Substitutions in a nanobody against a DUF465 protein

The target was a DUF465 domain-containing protein from Thermodesulfobacteriota: MEPRDEAIAKILVKESEEFRREMEAHQRYERILEELNRRPHLTPEEEMERKKIQKLKLAGKDRMARMILAYRKAHPEVGS

The starting binder was a nanobody of 114 residues: QVQLQESGGGLVQAGGSLRLSCAASGSISRMAFMGWYRQAPGKQREFVAISGGVTTDYAGSVKGRFTISRDNAKNTVYLQMNSLEPEDTAVYYCNVEDNGVDYWGQGTQVTVSA

The site lay on a largely helical, heavily charged surface of the target, where Arg28, Arg31, Glu49 and Lys52 sat among the nonpolar Ile32, Leu36, Met48 and Ile53. The nanobody met it with all three CDR loops and part of its framework. Residues are numbered sequentially along each chain, with no antibody numbering scheme. Every structure and binding effect described here was computed, and none was measured. Each trial altered the parent sequence, meaning the best design up to that point, and was compared with it.

The first trial changed methionine 31 to glycine in CDR1. Met31 rested against the target's Met48 and Glu49, and its backbone hydrogen-bonded to target Lys52. The variant was predicted to bind about as well as the parent sequence, which stayed in place. Glycine gave up the side-chain contacts but kept the hydrogen bond, suggesting that the backbone mattered more here.

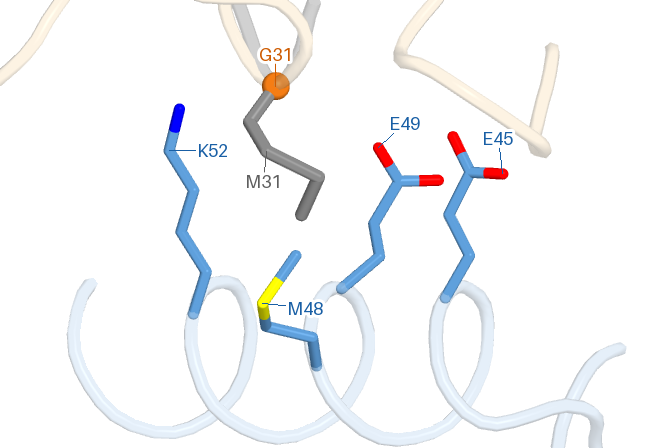
Methionine 31 to glycine near target Met48, Glu49 and Lys52, with the old side chain gray, the new one orange and target residues blue. Dashes in these pictures mark polar contacts in a single prediction; the description keeps to bonds found in a majority of the models.

The next trial combined methionine 31 to serine with phenylalanine 33 to aspartate. Also in CDR1, Phe33 lay against the target's Lys52 and Ile53. Predicted binding was greatly diminished, and the pair was dropped. The complex could not be modelled reliably. Losing the aromatic ring was a plausible cause, but this trial could not separate the two substitutions.

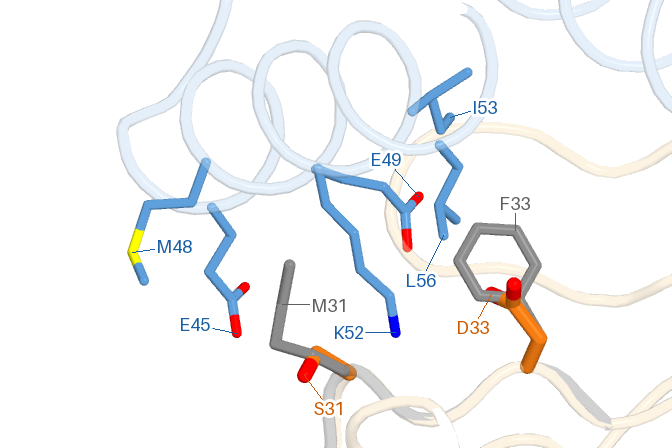
Methionine 31 to serine and phenylalanine 33 to aspartate, overlaid on the parent's pose near target Met48, Lys52 and Ile53.

In CDR2, glycine 52 was changed to histidine. The glycine only grazed the target's Glu49. This variant came out as a probably much looser binder and was discarded. Its placement was uncertain, but a polar ring may have been ill suited to the space beside the target's nonpolar Ile32 and Ile53.

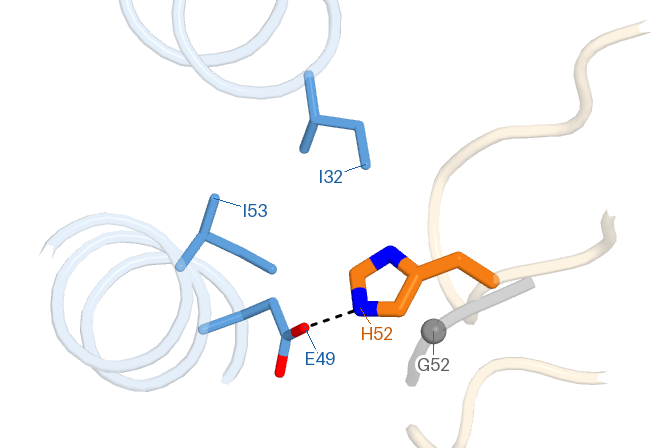
Glycine 52 to histidine, with target Ile32, Glu49 and Ile53.

Phenylalanine 33 to tyrosine added a hydroxyl to the ring that touched target Lys52 and Ile53. Computed affinity was far lower than that of the parent sequence, so phenylalanine stayed. No dependable binding geometry emerged. A hydroxyl buried without a hydrogen-bond partner is costly, which could explain so large an effect from so small a change.

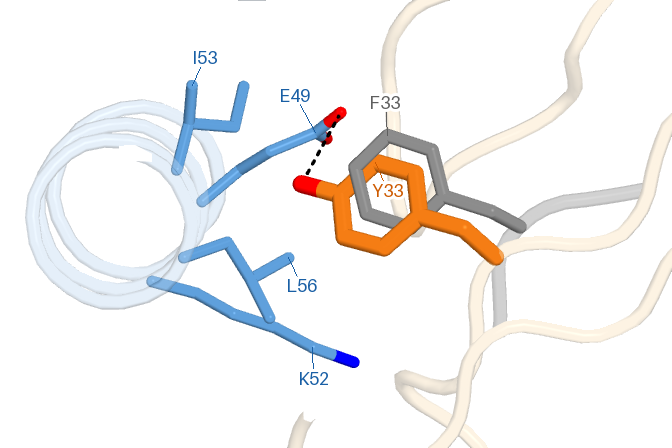
Phenylalanine 33 to tyrosine, with target Glu49, Lys52, Ile53 and Leu56.

Threonine 56 to aspartate and aspartate 57 to alanine were tried together in CDR2. Thr56 brushed the target's Ile32, while Asp57 touched target Arg28 and Ile32 and formed a salt bridge with target Arg31. Modelled affinity decreased relative to the parent sequence, and neither was kept. Asp56 just reached target Glu35, and Ala57 touched target Arg31 and Ile32 without the bridge. The binder shifted, gaining a salt bridge from its Arg45 to target Glu24 but losing, among other contacts, that of its Phe33 with target Lys52. Moving the negative charge away from an arginine and toward a glutamate may have been the cost.

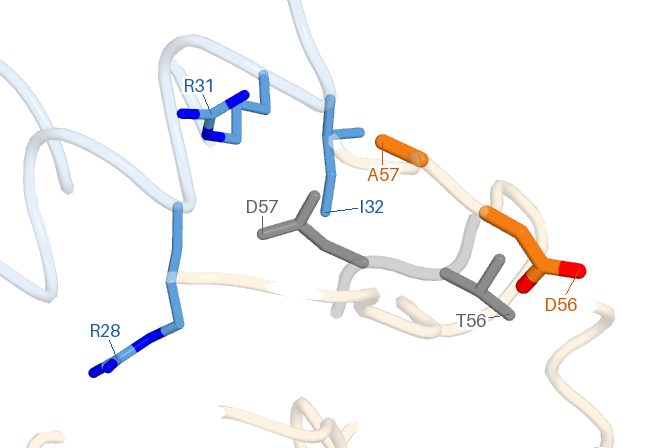
Threonine 56 to aspartate and aspartate 57 to alanine, with target Arg28, Arg31 and Ile32.

Valine 54 to isoleucine lengthened a CDR2 side chain that nestled against the target's Glu45, Glu46 and Glu49, with a backbone hydrogen bond to the last. When isoleucine went in, predicted affinity fell, and valine was retained. Ile54 kept the hydrogen bond but otherwise touched only Glu46, so the smaller side chain apparently fitted better.

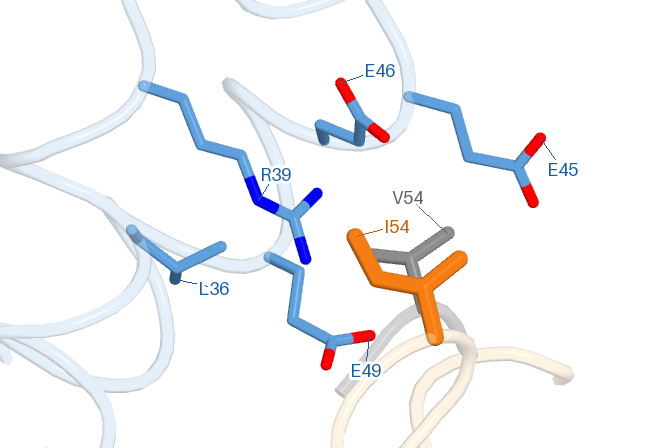
Valine 54 to isoleucine, with target Glu45, Glu46 and Glu49.

In CDR3, glutamate 97 was changed to phenylalanine. Glu97 formed a salt bridge with the target's Lys52. The variant was expected to bind far less tightly than the parent sequence and was set aside. Its contacts could not be assigned, but a neutral ring cannot replace a carboxylate as the lysine's charge partner, which was a likely reason.

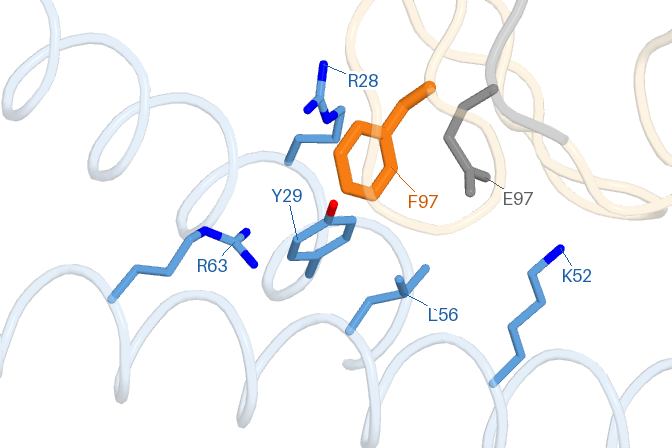
Glutamate 97 to phenylalanine, with target Tyr29, Lys52 and Leu56.

Phenylalanine 33 to threonine put a small, branched residue where the ring met target Lys52 and Ile53. Predicted binding was diminished, and the parent sequence stood. The modelled arrangement was unreliable, though threonine was probably too short and polar to cover the same surface.

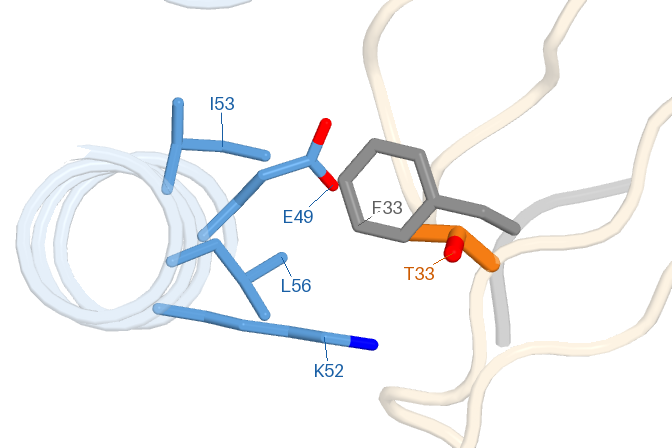
Phenylalanine 33 to threonine, with target Lys52, Ile53 and Leu56.

Threonine 55 was then changed to aspartate. This CDR2 threonine touched the target's Ile32, Leu36 and Glu49, and hydrogen-bonded to Glu49 through both backbone and side chain. The variant registered as probably much looser and was not kept. It had no well-defined position on the target. Aspartate would have replaced a hydrogen-bond donor with a negative charge beside Glu49, making repulsion likely.

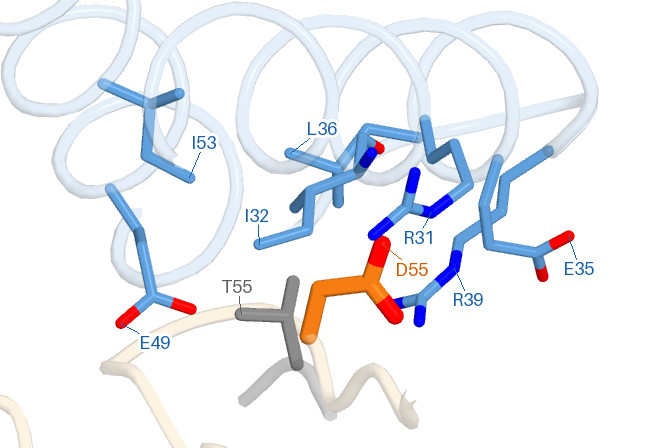
Threonine 55 to aspartate, overlaid on the parent's pose near target Ile32, Glu35, Leu36 and Glu49.

Isoleucine 50 to glutamate altered a CDR2 residue that leaned on the target's Arg28. Against the parent sequence, computed affinity was much lower, and isoleucine remained. No trustworthy complex was obtained. Although an acid beside an arginine might look attractive, the isoleucine probably served as a nonpolar surface for the arginine's hydrocarbon stem.

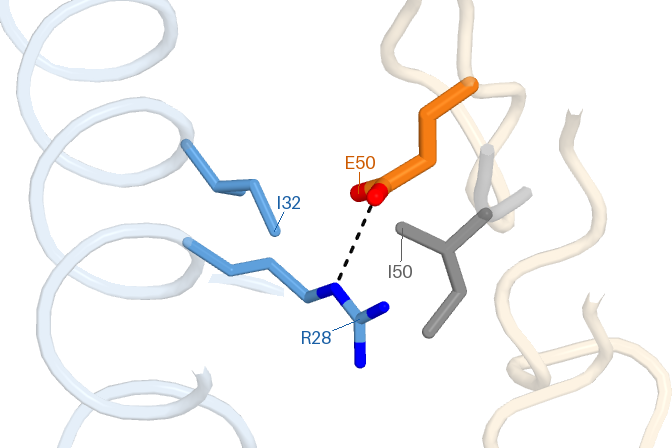
Isoleucine 50 to glutamate, with target Arg28 and Ile32.

Threonine 55 to arginine brought a positive charge to the position touching target Ile32, Leu36 and Glu49. Modelled affinity decreased sharply, so the substitution was dropped. The variant could not be placed with confidence. Its charge complemented Glu49, but the long side chain may have fitted poorly or come too near the target's Arg39.

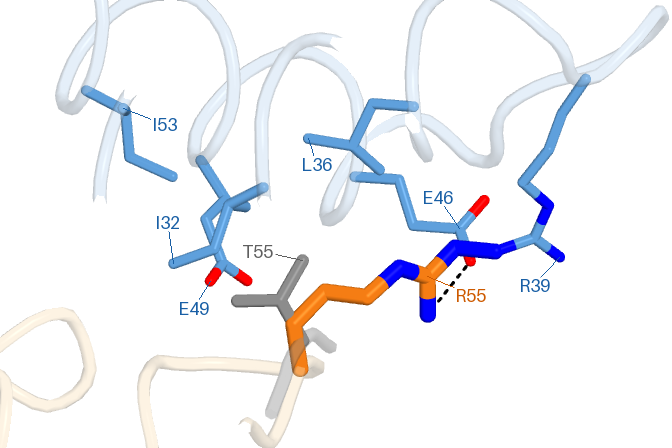
Threonine 55 to arginine, with target Ile32, Leu36, Arg39 and Glu49.

Glycine 52 to glutamine added a flexible amide where the binder had only skimmed target Glu49. With glutamine in place, predicted affinity fell steeply, and the parent sequence was unchanged. The geometry was again unresolved. As with histidine, a polar group may have been unwelcome in partly nonpolar surroundings.

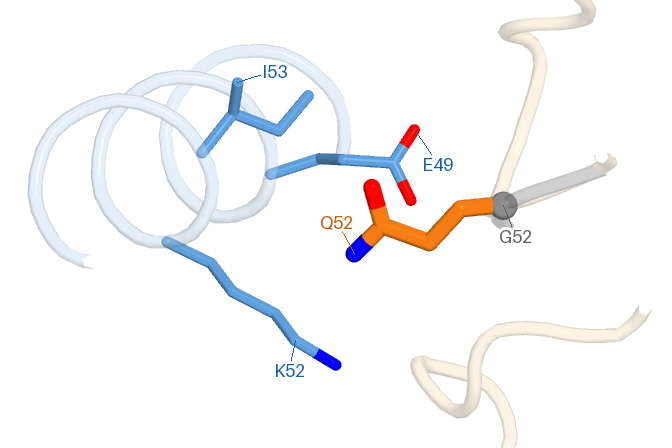
Glycine 52 to glutamine, overlaid on the parent's pose near target Glu49, Lys52 and Ile53.

Phenylalanine 33 to aspartate was next tried alone, removing the ring from target Lys52 and Ile53. The variant was predicted to bind far less tightly and was discarded. It yielded no credible complex. This substitution was therefore enough to account for the earlier double variant's result, and the nearby lysine apparently could not compensate for lost nonpolar contact.

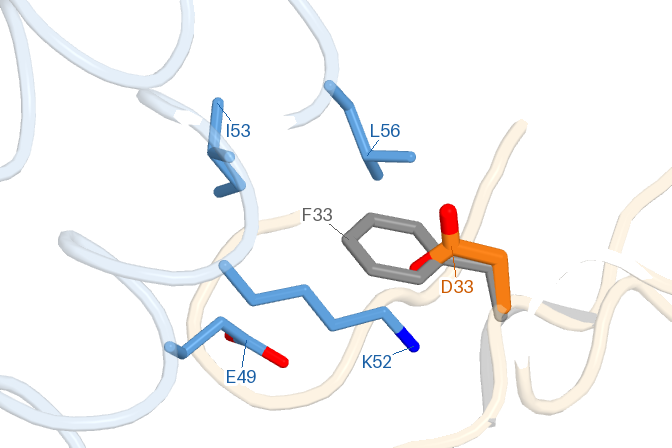
Phenylalanine 33 to aspartate, overlaid on the parent's pose near target Lys52, Ile53 and Leu56.

Aspartate 102 to glutamate lengthened a CDR3 residue that had no consistent contact with the target. Predicted binding was enhanced, and this variant became the parent sequence. Glu102 formed a salt bridge with the target's Arg21. The extra methylene group presumably carried the same charge far enough to reach a partner.

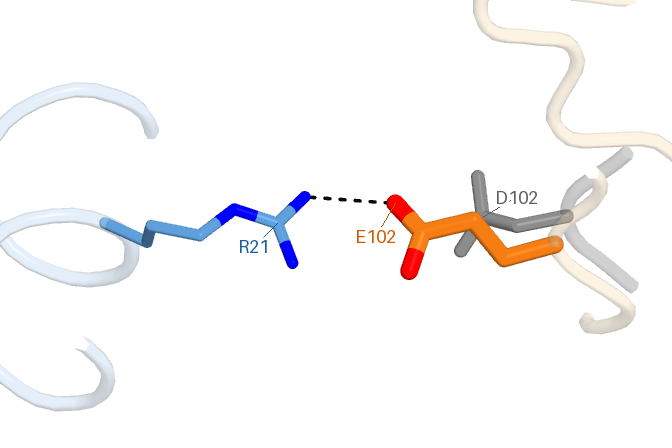
Aspartate 102 to glutamate, with target Arg21.

Glycine 100 to valine changed another CDR3 residue without a lasting target contact. The variant was probably indistinguishable from the parent sequence in computed binding and was not adopted. Val100 also stayed clear of the target. The salt bridge from binder Glu97 to target Lys52 disappeared without an evident penalty, so that bridge alone may not explain the earlier result at position 97.

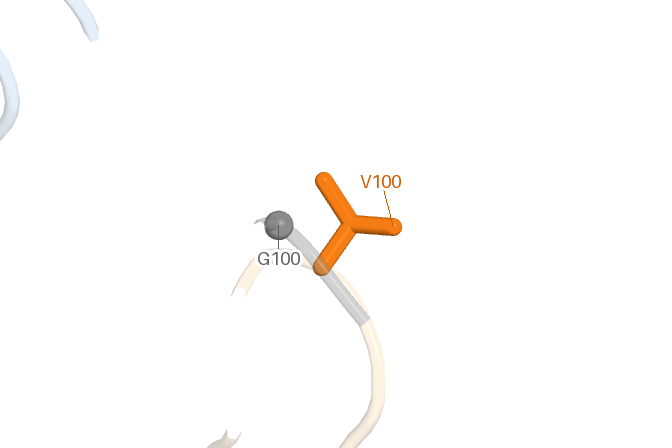
Glycine 100 to valine, with no target residue close enough to be drawn.

Threonine 55 to histidine was then paired with glycine 100 to valine. The threonine touched target Ile32, Leu36 and Glu49, while the glycine made no regular contact. Computed affinity was far lower than that of the parent sequence, and both were dropped. No reliable structure of the complex resulted. Since Val100 alone had been neutral, suspicion fell on the bulkier histidine in this setting.

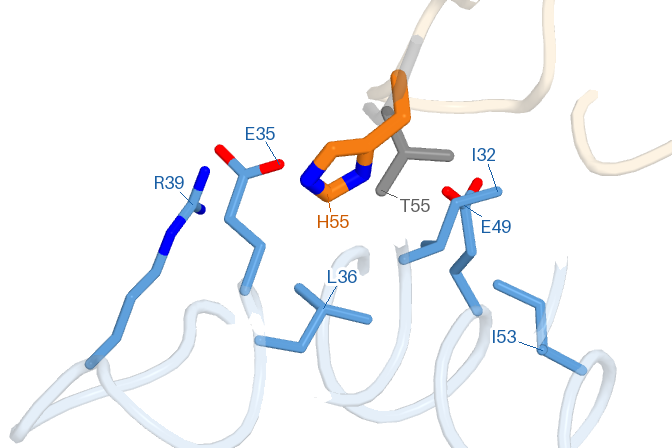
Threonine 55 to histidine, with target Ile32, Glu35, Leu36 and Glu49.

Another trial joined glycine 52 to leucine with threonine 55 to histidine. Gly52 had lightly touched target Glu49, to which Thr55 hydrogen-bonded while contacting target Ile32 and Leu36. Modelled affinity increased, and both substitutions entered the parent sequence. Leu52 settled against target Ile32. His55 preserved the threonine's contacts and added a hydrogen bond to target Glu35. The binder's Phe33 and Tyr37 gained contacts with target Tyr29 and Arg21, respectively, while its Gly53 lost a backbone hydrogen bond to target Glu49. Nonpolar leucine may have suited this spot and helped seat the histidine, but it was never tested alone, so the credit belonged to the pair.

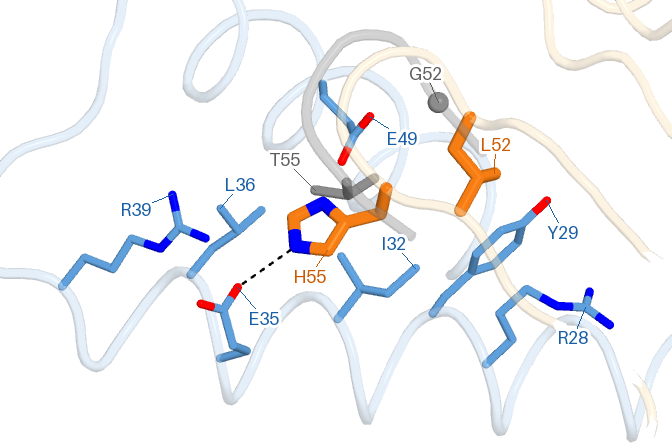
Glycine 52 to leucine and threonine 55 to histidine, with target Ile32, Glu35, Leu36 and Glu49.

Glycine 53 to isoleucine changed the neighboring CDR2 residue, which now made only glancing contact with target Glu49. When isoleucine was introduced, predicted affinity rose, and the substitution was kept. The binder's Ile53 lay against target Met48 and Glu49 and restored the backbone hydrogen bond to Glu49. Binder Leu52 also reached that glutamate as binder Met31 lost touch with it, and framework Arg45 engaged target Glu17. The new side chain probably added nonpolar contact and steadied the loop.

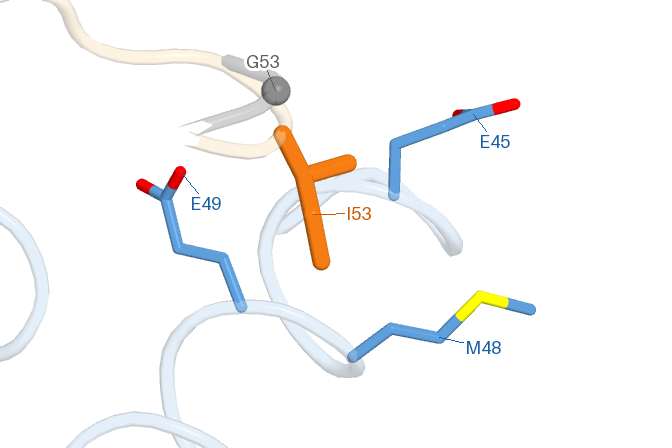
Glycine 53 to isoleucine, with target Glu45, Met48 and Glu49.

The best design carried Leu52, Ile53, His55 and Glu102. Its interface was modelled with confidence, and it was predicted to bind far better than the starting nanobody.

Its sequence was: QVQLQESGGGLVQAGGSLRLSCAASGSISRMAFMGWYRQAPGKQREFVAISLIVHTDYAGSVKGRFTISRDNAKNTVYLQMNSLEPEDTAVYYCNVEDNGVEYWGQGTQVTVSA

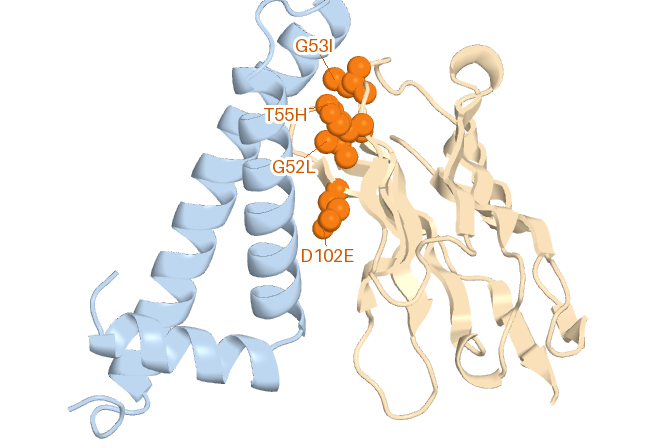
The final complex, with the target pale blue, the binder pale orange and the side chains that differ from the start as orange spheres.

The predictions favored a binder whose CDR2 wrapped around the target's Glu49, offering backbone hydrogen bonds from positions 53, 54 and 55. They preferred isoleucine at 53 beside target Met48, compact valine at 54, and leucine at 52 together with a hydrogen-bonding histidine at 55. Binder Phe33, covering target Tyr29, Lys52, Ile53 and Leu56, was best left as phenylalanine, and binder Ile50 as a nonpolar support for target Arg28. Acidic side chains suited positions within reach of the target's positive charges: Asp57 for Arg28 and Arg31, Glu97 for Lys52, and Glu102 for Arg21. Binder positions 31 and 100 tolerated the single substitutions tried.

The predictions argued against polar or charged replacements at binder positions 33, 50 and 52, aspartate or arginine at 55, isoleucine at 54, phenylalanine at 97, and moving the acid from 57 to 56. They favored histidine at 55 only in the company of leucine at 52.